The target is a PqqD family protein from Runella, and the sequence used here may be just one domain of it.

Target sequence: MDISPTQKFKLSSNQVSSSLDNETIILNHDAGVYYGLDEVGTLVWEQLQQNPATVEELTKVIVEEFDIDESTCENDIKALLKELMDEKLVEPVY

The binder is a nanobody (VHH) of 113 residues, numbered sequentially along the chain and not by an antibody scheme.

Starting design: EVQLVESGGGVVQPGGSLRLSCVASRIDFDRSSFAWYRQTPGNQRDWLATISPYRLMMYADSVKGRFTVSRDNAKNTVYLQMNSLRPEDTALYYCRDERYGYWGQGTLVTVSS

The two are predicted to dock like this:
Amino acid sequence: MDISPTQKFKLSSNQVSSSLDNETIILNHDAGVYYGLDEVGTLVWEQLQQNPATVEELTKVIVEEFDIDESTCENDIKALLKELMDEKLVEPVY
Amino acid sequence: EVQLVESGGGVVQPGGSLRLSCVASRIDFDRSSFAWYRQTPGNQRDWLATISPYRLMMYADSVKGRFTVSRDNAKNTVYLQMNSLRPEDTALYYCRDERYGYWGQGTLVTVSS
């Protein structure tokens, strides 16, 4: 999937989540599957809870908090967003 | 070809805990997803949990809050931490790579009072 620099992403409305100890648990109402995110994924999720964001905006937040190479971080965030979209947990903003 | 070796199974009392390990070789571990399944005699293998290389973990409803999947990329190892074990968790547990579909040999877990 090609991700436009201006493409924003938001959380799907058909889920509930809870964060504890810098980890996130997500229930998708339709799937009956539980999801987990670690510290890095939790920060991505929490940013999207506040407002829609682009890959660049998410990368900036993550590299300020964690000691991760920016190029590697950007690629990992793209891959995580693709997985979250496949599970209907995240959507592109139209 | 991919090799997956499970270990850590054994006999445990109800309410107990076990940690299973799956060591993977001949695969790009850092870019691969792995899953845990279990099988009872006469039944198909049931999916339990999947872990992606990008930190997303997925769990079947049947293990709700009792099982945790994790990975250690430095050791090419995937783990399944099983807590609050019940007799119905007795099964042969398998690791599977999600890219090519290879299976390990399985490790037996027996939960009996």

The target's site has two parts. A strand segment runs from Gly32 to Leu37, with Asp38 in the adjoining loop, and a helical face mixes acidic Asp76, Glu83 and Glu87 with nonpolar Ala79, Leu80 and Leu84. The nanobody meets both mainly through CDR2, where Met57 and Tyr59 form backbone hydrogen bonds with target Gly36 and Tyr34. From the framework, Trp47 rests on target Val33 and Lys64 on target Tyr34.

All structures and binding outcomes here are computed predictions, and none has been measured. Each mutant is built on, and compared with, the best design so far, called the current lead. Replacements are always in the binder.

The first mutant is Ser52→Thr, in CDR2, where the serine hydrogen-bonds to target Glu83. The calculation favors it, and it becomes the current lead. Threonine keeps the hydrogen bond and also packs against Glu83, so the gain probably comes from adding a methyl group while preserving the hydroxyl.

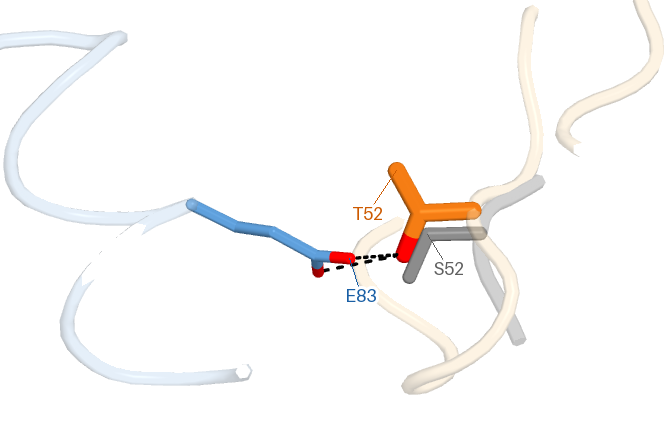
Ser52→Thr beside target Glu83, with the old side chain in gray, the new one in orange and the target's residues in blue. These views use one predicted model apiece and draw its polar contacts as dashes; only those that persist from model to model count as bonds in the text.

Tyr54→Arg replaces a CDR2 ring that lies across target Asp76, Ala79, Leu80 and Glu83. This mutant is favored and takes over as the current lead, with Thr52 retained. Arginine covers the same residues, adding a salt bridge to Asp76 and a backbone hydrogen bond to Glu83. A flexible chain with a polar tip plausibly suits this partly acidic face better than a rigid ring.

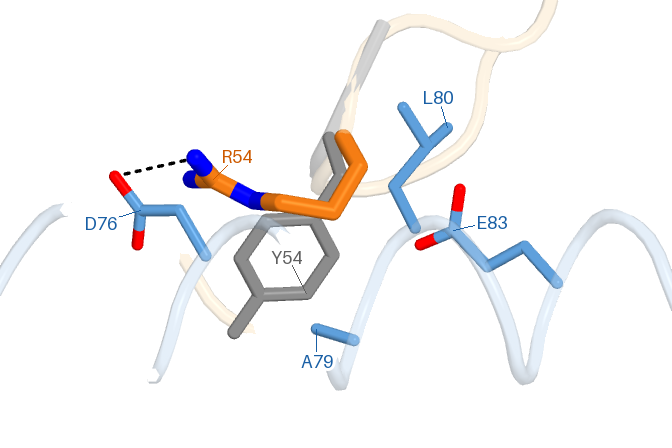
Tyr54→Arg with target Asp76, Ala79, Leu80 and Glu83.

Tyr59→Asp alters the residue that both packs on target Tyr34 and pairs with its backbone. The calculation strongly disfavors it. The backbone bond survives, but the packing disappears and the pose shifts. A short, charged side chain is probably a poor substitute for one aromatic ring resting on another.

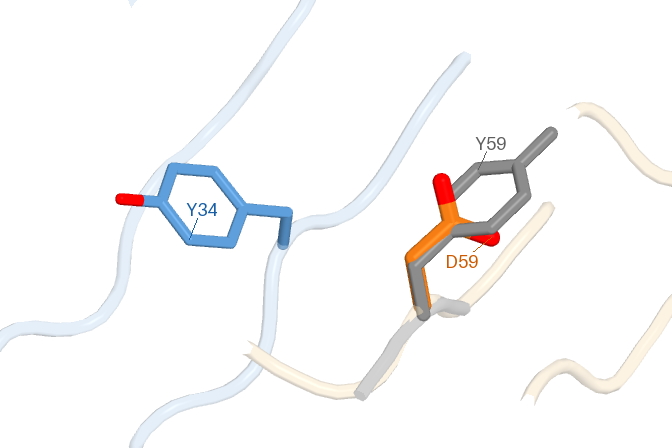
Tyr59→Asp next to target Tyr34.

Leu56→Lys changes a CDR2 residue that bridges the two parts of the site, touching target Tyr35, Glu83 and Leu84. The mutant is strongly disfavored, and no reliable pose emerges. Although acidic residues are nearby, Tyr35 and Leu84 offer a largely nonpolar setting, where burying a charge is likely to be costly.

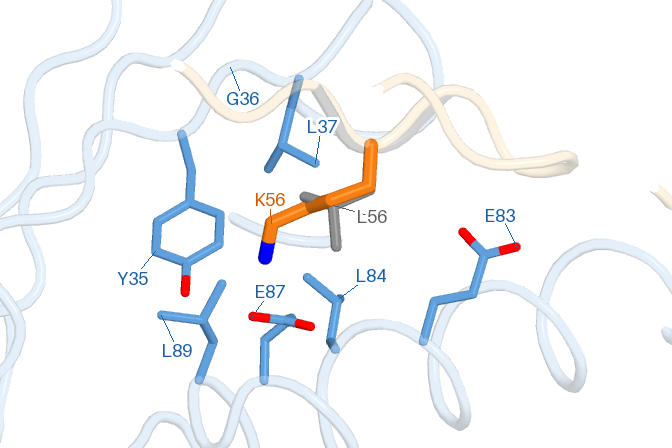
Leu56→Lys laid onto the earlier design's pose, among target residues including Tyr35, Glu83 and Leu84.

The next mutant combines Thr52→Gly, Arg54→Pro and Met57→Ser. In the current lead, Thr52 bonds to target Glu83, Arg54 spans the helical face, and Met57 packs on target Gly36 and Leu37. The calculation heavily disfavors the combination and cannot place it with confidence. Lost side-chain contacts and an altered loop shape could both contribute, but no single replacement can be blamed.

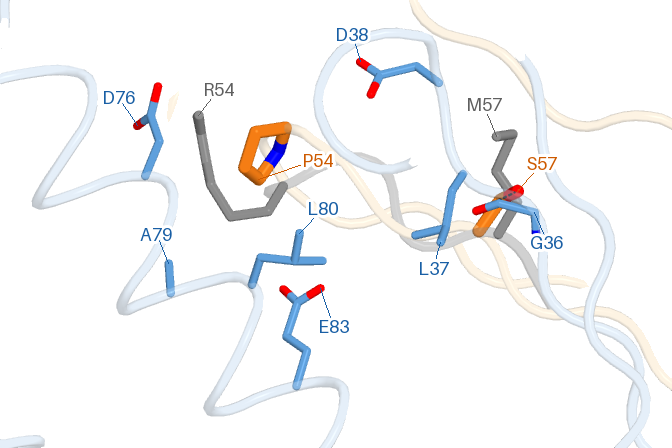
Arg54→Pro and Met57→Ser with target Gly36, Leu37, Asp76, Leu80 and Glu83.

Arg54→Gln, Arg55→Asn and Met58→Ala are made together. Arg54 holds the salt bridge to target Asp76, Arg55 lies against target Asp38, and Met58 touches target Tyr35 and Glu87. This set is strongly disfavored, with no dependable model of the complex. It removes two positive charges facing an acidic site and trims a long side chain, and these effects cannot be separated here.

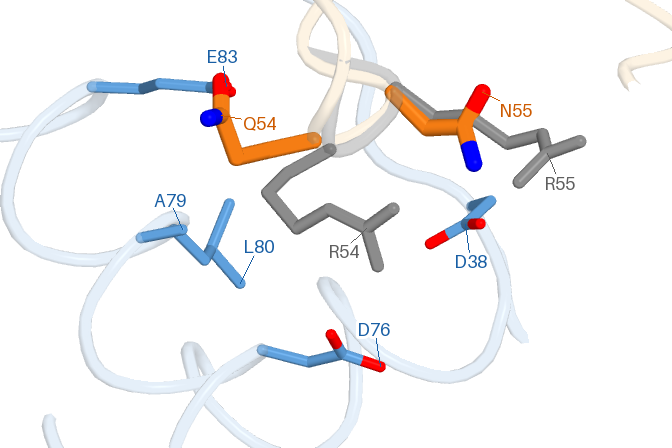
Arg54→Gln and Arg55→Asn overlaid on the earlier design's pose, near target Asp38, Asp76 and Glu83.

Tyr59→Asn puts a small, neutral amide in place of the ring on target Tyr34. The calculation disfavors it, though less than it does aspartate. Both the backbone bond and some packing remain, so the list of contacts alone does not explain the decline. The amide presumably offers less surface than the ring.

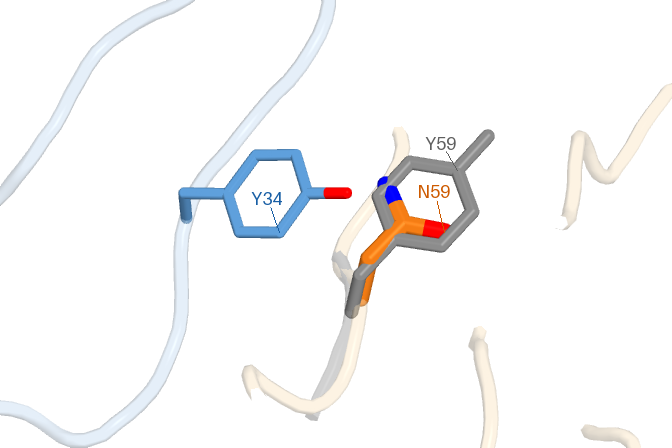
Tyr59→Asn beside target Tyr34.

Tyr59→Lys sets a long, positive side chain at the same contact with target Tyr34. It too is disfavored. Lysine keeps the backbone bond but loses the packing, while binder Asp61 now touches Tyr34. That new contact apparently does not make up for the missing ring.

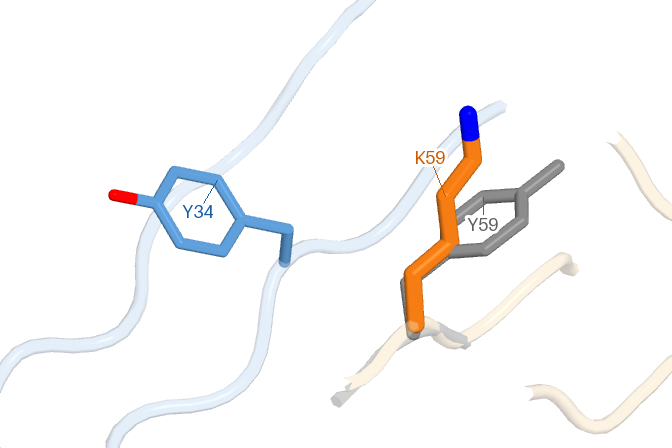
Tyr59→Lys with target Tyr34.

Thr52→Ile, Pro53→Gly and Tyr59→Pro change the hydroxyl that bonds to target Glu83, a proline that only grazes Glu83, and the partner of target Tyr34. The result is strongly disfavored by the calculation. In a shifted pose, Ile52 packs on target Tyr35, Glu83 and Glu87 without the hydrogen bond. Pro59 touches Tyr34 and Tyr35 but, having no backbone NH, loses the strand bond.

Elsewhere in this mutant, binder Arg55 gains a salt bridge and a backbone bond to target Asp38 and reaches Val40, while binder Arg54 stops packing on Asp76, Ala79 and Leu80. The new contacts seem not to repay the lost ones, though the three replacements cannot be judged individually.

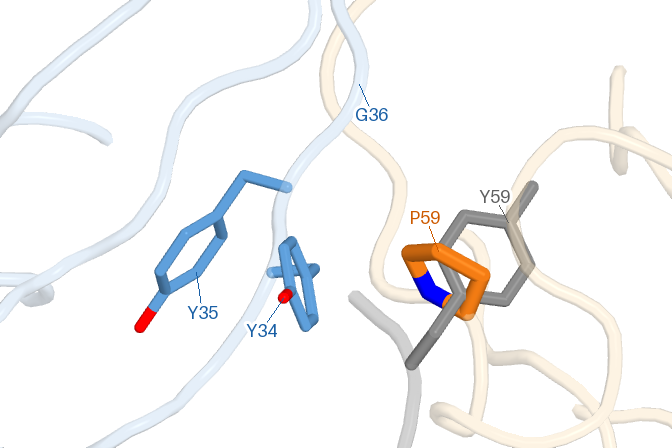
Tyr59→Pro with target Tyr34, Tyr35 and Gly36.

Leu56→Ala shortens the side chain lodged among target Tyr35, Glu83 and Leu84. The calculation strongly disfavors it and finds no convincing pose. Since alanine brings no charge, being nonpolar is apparently not enough, and the side chain probably has to fill the space as well.

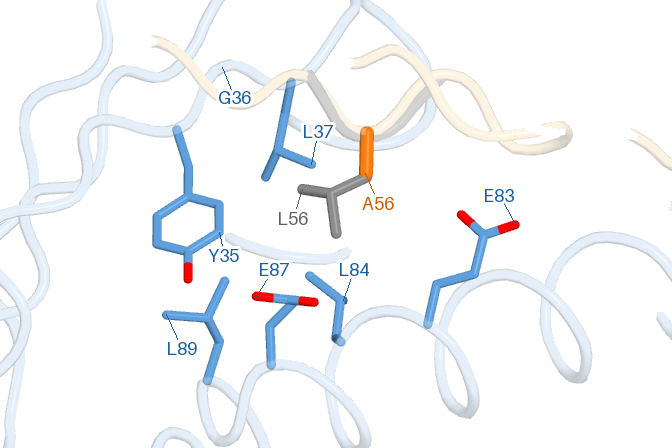
Leu56→Ala placed on the earlier design's pose, with target Tyr35, Glu83, Leu84 and their neighbors.

Thr52→Asn, Pro53→Ala and Leu56→Val all affect residues near target Glu83, with the leucine also reaching Tyr35 and Leu84. Together they are heavily disfavored, and the binder's placement becomes uncertain. Valine may be too short to stand in for leucine, but the accompanying replacements prevent a firm conclusion.

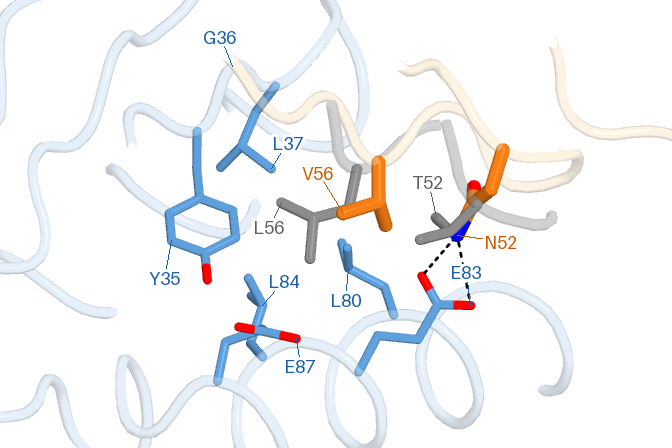
Leu56→Val and Thr52→Asn near target Tyr35, Leu80, Glu83 and Leu84.

Leu56→Gln swaps the leucine against target Tyr35, Glu83 and Leu84 for a neutral, polar residue of similar size. This is strongly disfavored, again without a trustworthy pose. Size alone seems insufficient too, perhaps because an amide gives up bonds to water when it enters a nonpolar space.

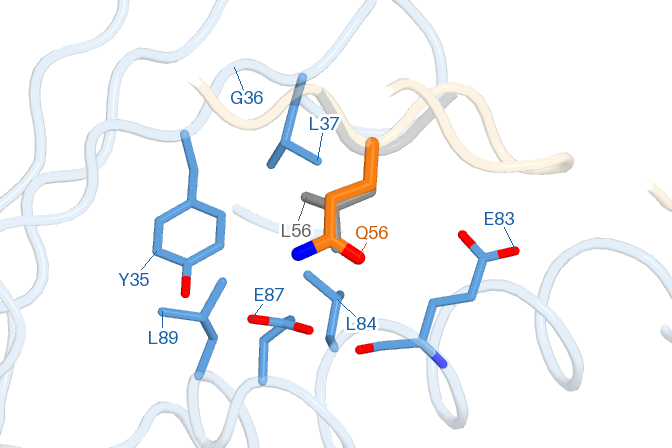
Leu56→Gln superimposed on the earlier design's pose, among target residues including Tyr35, Glu83 and Leu84.

Pro53→Lys, Arg55→His and Tyr59→Val replace the light touch on target Glu83, the contact with target Asp38 and the ring on target Tyr34. The calculation strongly disfavors this mutant and settles on no clear binding arrangement. Losing Tyr59 is a plausible contributor, given the single replacements there, but the other two may also matter.

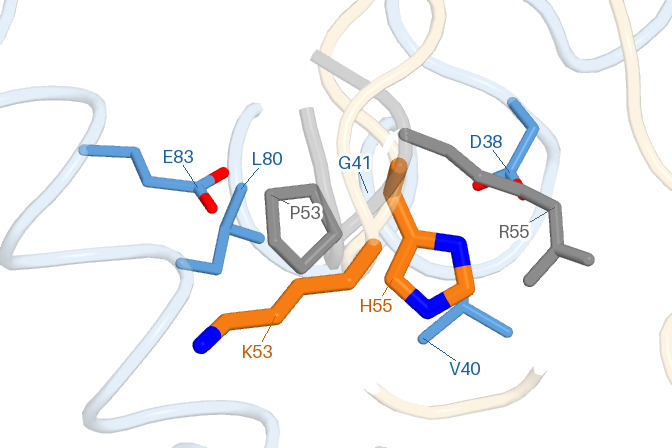
Arg55→His and Pro53→Lys with target Asp38, Val40, Leu80 and Glu83.

Another mutant joins Arg54→Gln, Met58→Ser and Arg99→Lys. Arg54 covers the helical face and pairs with target Asp76, Met58 touches target Tyr35 and Glu87, and Arg99, in CDR3, has no consistent contact with the target. The combination is favored by the calculation, and all three replacements pass into the current lead.

Gln54 loses the salt bridge but keeps the packing on Asp76, Ala79, Leu80 and Glu83, along with the backbone bond to Glu83. Ser58 touches only Tyr35, and Lys99 stays out of steady contact. These contacts do not explain the gain, and no one replacement earns the credit. The salt bridge is evidently dispensable in this setting, which suggests that the earlier mutant containing Gln54 suffered from Asn55, Ala58 or the combination.

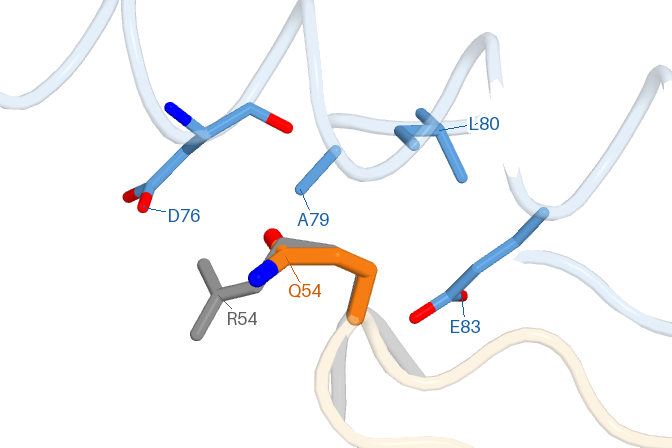
Arg54→Gln against target Asp76, Ala79, Leu80 and Glu83.

Leu56→Glu introduces a negative charge where leucine meets target Tyr35, Glu83 and Leu84. The calculation strongly disfavors it, and no credible pose is found. The likely cost of burying a charge may be compounded by repulsion from target Glu83 and Glu87.

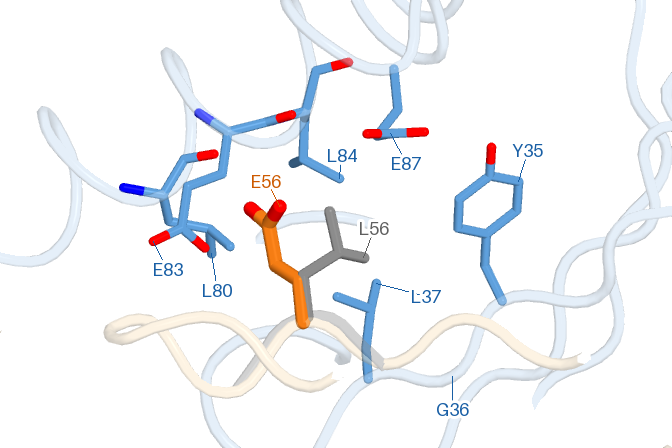
Leu56→Glu laid onto the earlier design's pose, near target Tyr35, Glu83, Leu84 and Glu87.

Thr52→Ser, Pro53→Arg and Tyr59→Leu alter two neighbors of target Glu83 and the residue lying on target Tyr34. This mutant is heavily disfavored. Ser52 keeps its hydrogen bond but not the packing, Arg53 only brushes Glu83, and Leu59 retains just the backbone bond. Target Leu37 now touches binder Leu56 instead of Met57, and binder Gln54 loses target Asp76. Several packing losses probably add up, including those already seen at positions 52 and 59.

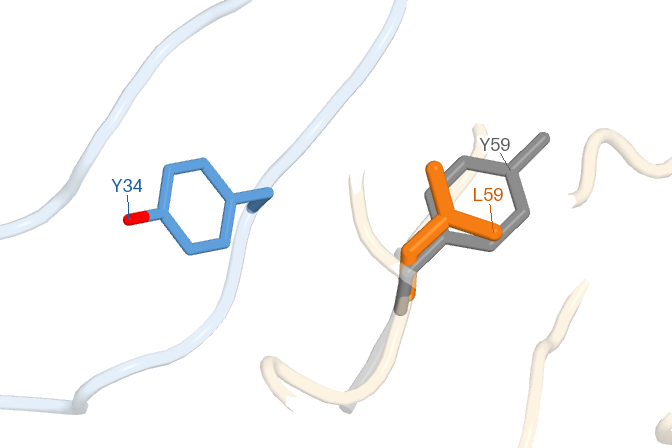
Tyr59→Leu beside target Tyr34.

Gln54→Phe puts an aromatic ring where glutamine lies across target Asp76, Ala79, Leu80 and Glu83. It is strongly disfavored by the calculation. Phenylalanine still touches Asp76, Leu80 and Glu83, but loses Ala79 and the backbone bond to Glu83. The starting tyrosine also lacked that bond, which supports the inference that a flexible, polar chain fits here better than a ring.

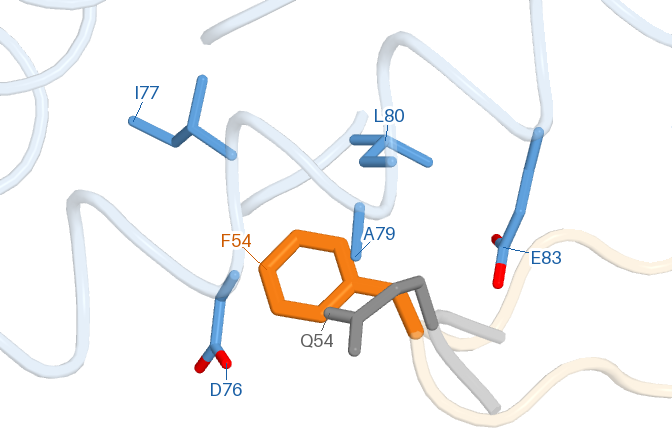
Gln54→Phe with target Asp76, Ile77, Ala79, Leu80 and Glu83.

Leu56→Tyr enlarges the side chain that contacts target Tyr35, Glu83 and Leu84. The calculation strongly disfavors it and yields no well-defined complex. The ring is probably too bulky for a space that appears closely matched to leucine.

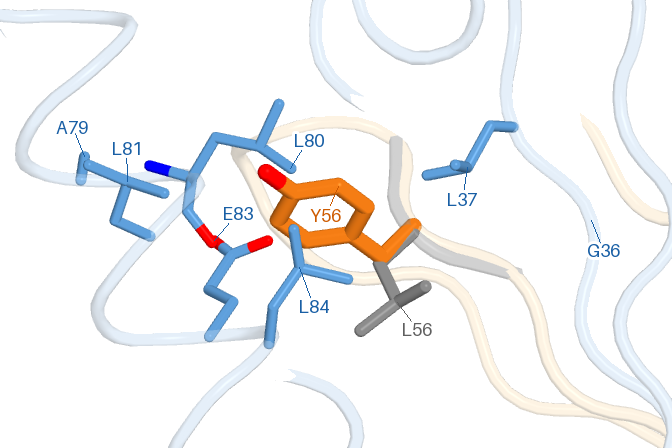
Leu56→Tyr overlaid on the earlier design's pose, near target Leu37, Leu80, Glu83 and Leu84.

Thr52→Asn, now on its own, replaces the residue that bonds to and packs against target Glu83. It is heavily disfavored, leaving the pose unresolved. Asparagine can donate hydrogen bonds, but its different reach and shape probably cannot reproduce the short hydroxyl contact. This replacement could therefore account for the earlier result with Ala53 and Val56, leaving valine's own effect unknown.

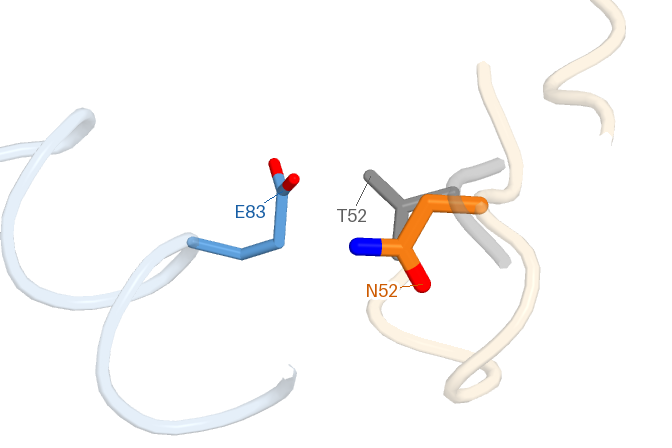
Thr52→Asn beside target Glu83.

The best design overall carries Ser52→Thr, Tyr54→Gln (by way of arginine), Met58→Ser and Arg99→Lys. The calculation strongly favors it over the starting design, and its interface is predicted with confidence.

Final design: EVQLVESGGGVVQPGGSLRLSCVASRIDFDRSSFAWYRQTPGNQRDWLATITPQRLMSYADSVKGRFTVSRDNAKNTVYLQMNSLRPEDTALYYCRDEKYGYWGQGTLVTVSS

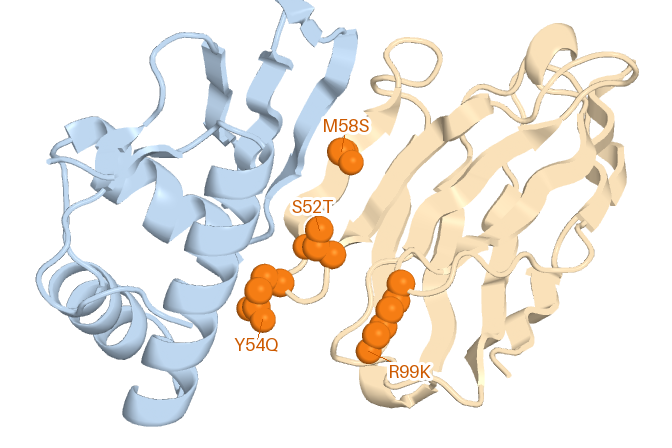
The whole final complex, with the target in pale blue, the binder in pale orange and the side chains that differ from the start as orange spheres.

For this target, the predictions favor a CDR2 that pairs with the strand while laying side chains on the helical face. The most sensitive position tested is binder 56, which calls for leucine against target Tyr35, Glu83 and Leu84. The smaller, larger, polar and charged residues tried there all leave the pose uncertain. Position 59 is best kept as tyrosine on target Tyr34, since its backbone bond alone does not preserve predicted binding.

On the helical face, the predictions favor threonine at binder position 52, with a hydroxyl for target Glu83 and a methyl group for packing. Position 54 suits a flexible, polar residue such as glutamine or arginine that can lie across target Asp76, Ala79, Leu80 and Glu83. Serine is accepted at 58, and lysine at 99, as part of the favored combination.

Binder Met57, bonded to target Gly36, Arg55 on target Asp38, and Pro53 are changed only within disfavored combinations, so keeping them is prudent although their individual worth is unknown. The framework contacts from Trp47 and Lys64 remain untested. The predictions advise against asparagine at 52, an aromatic ring at 54, giving up the leucine at 56, and removing the ring at 59.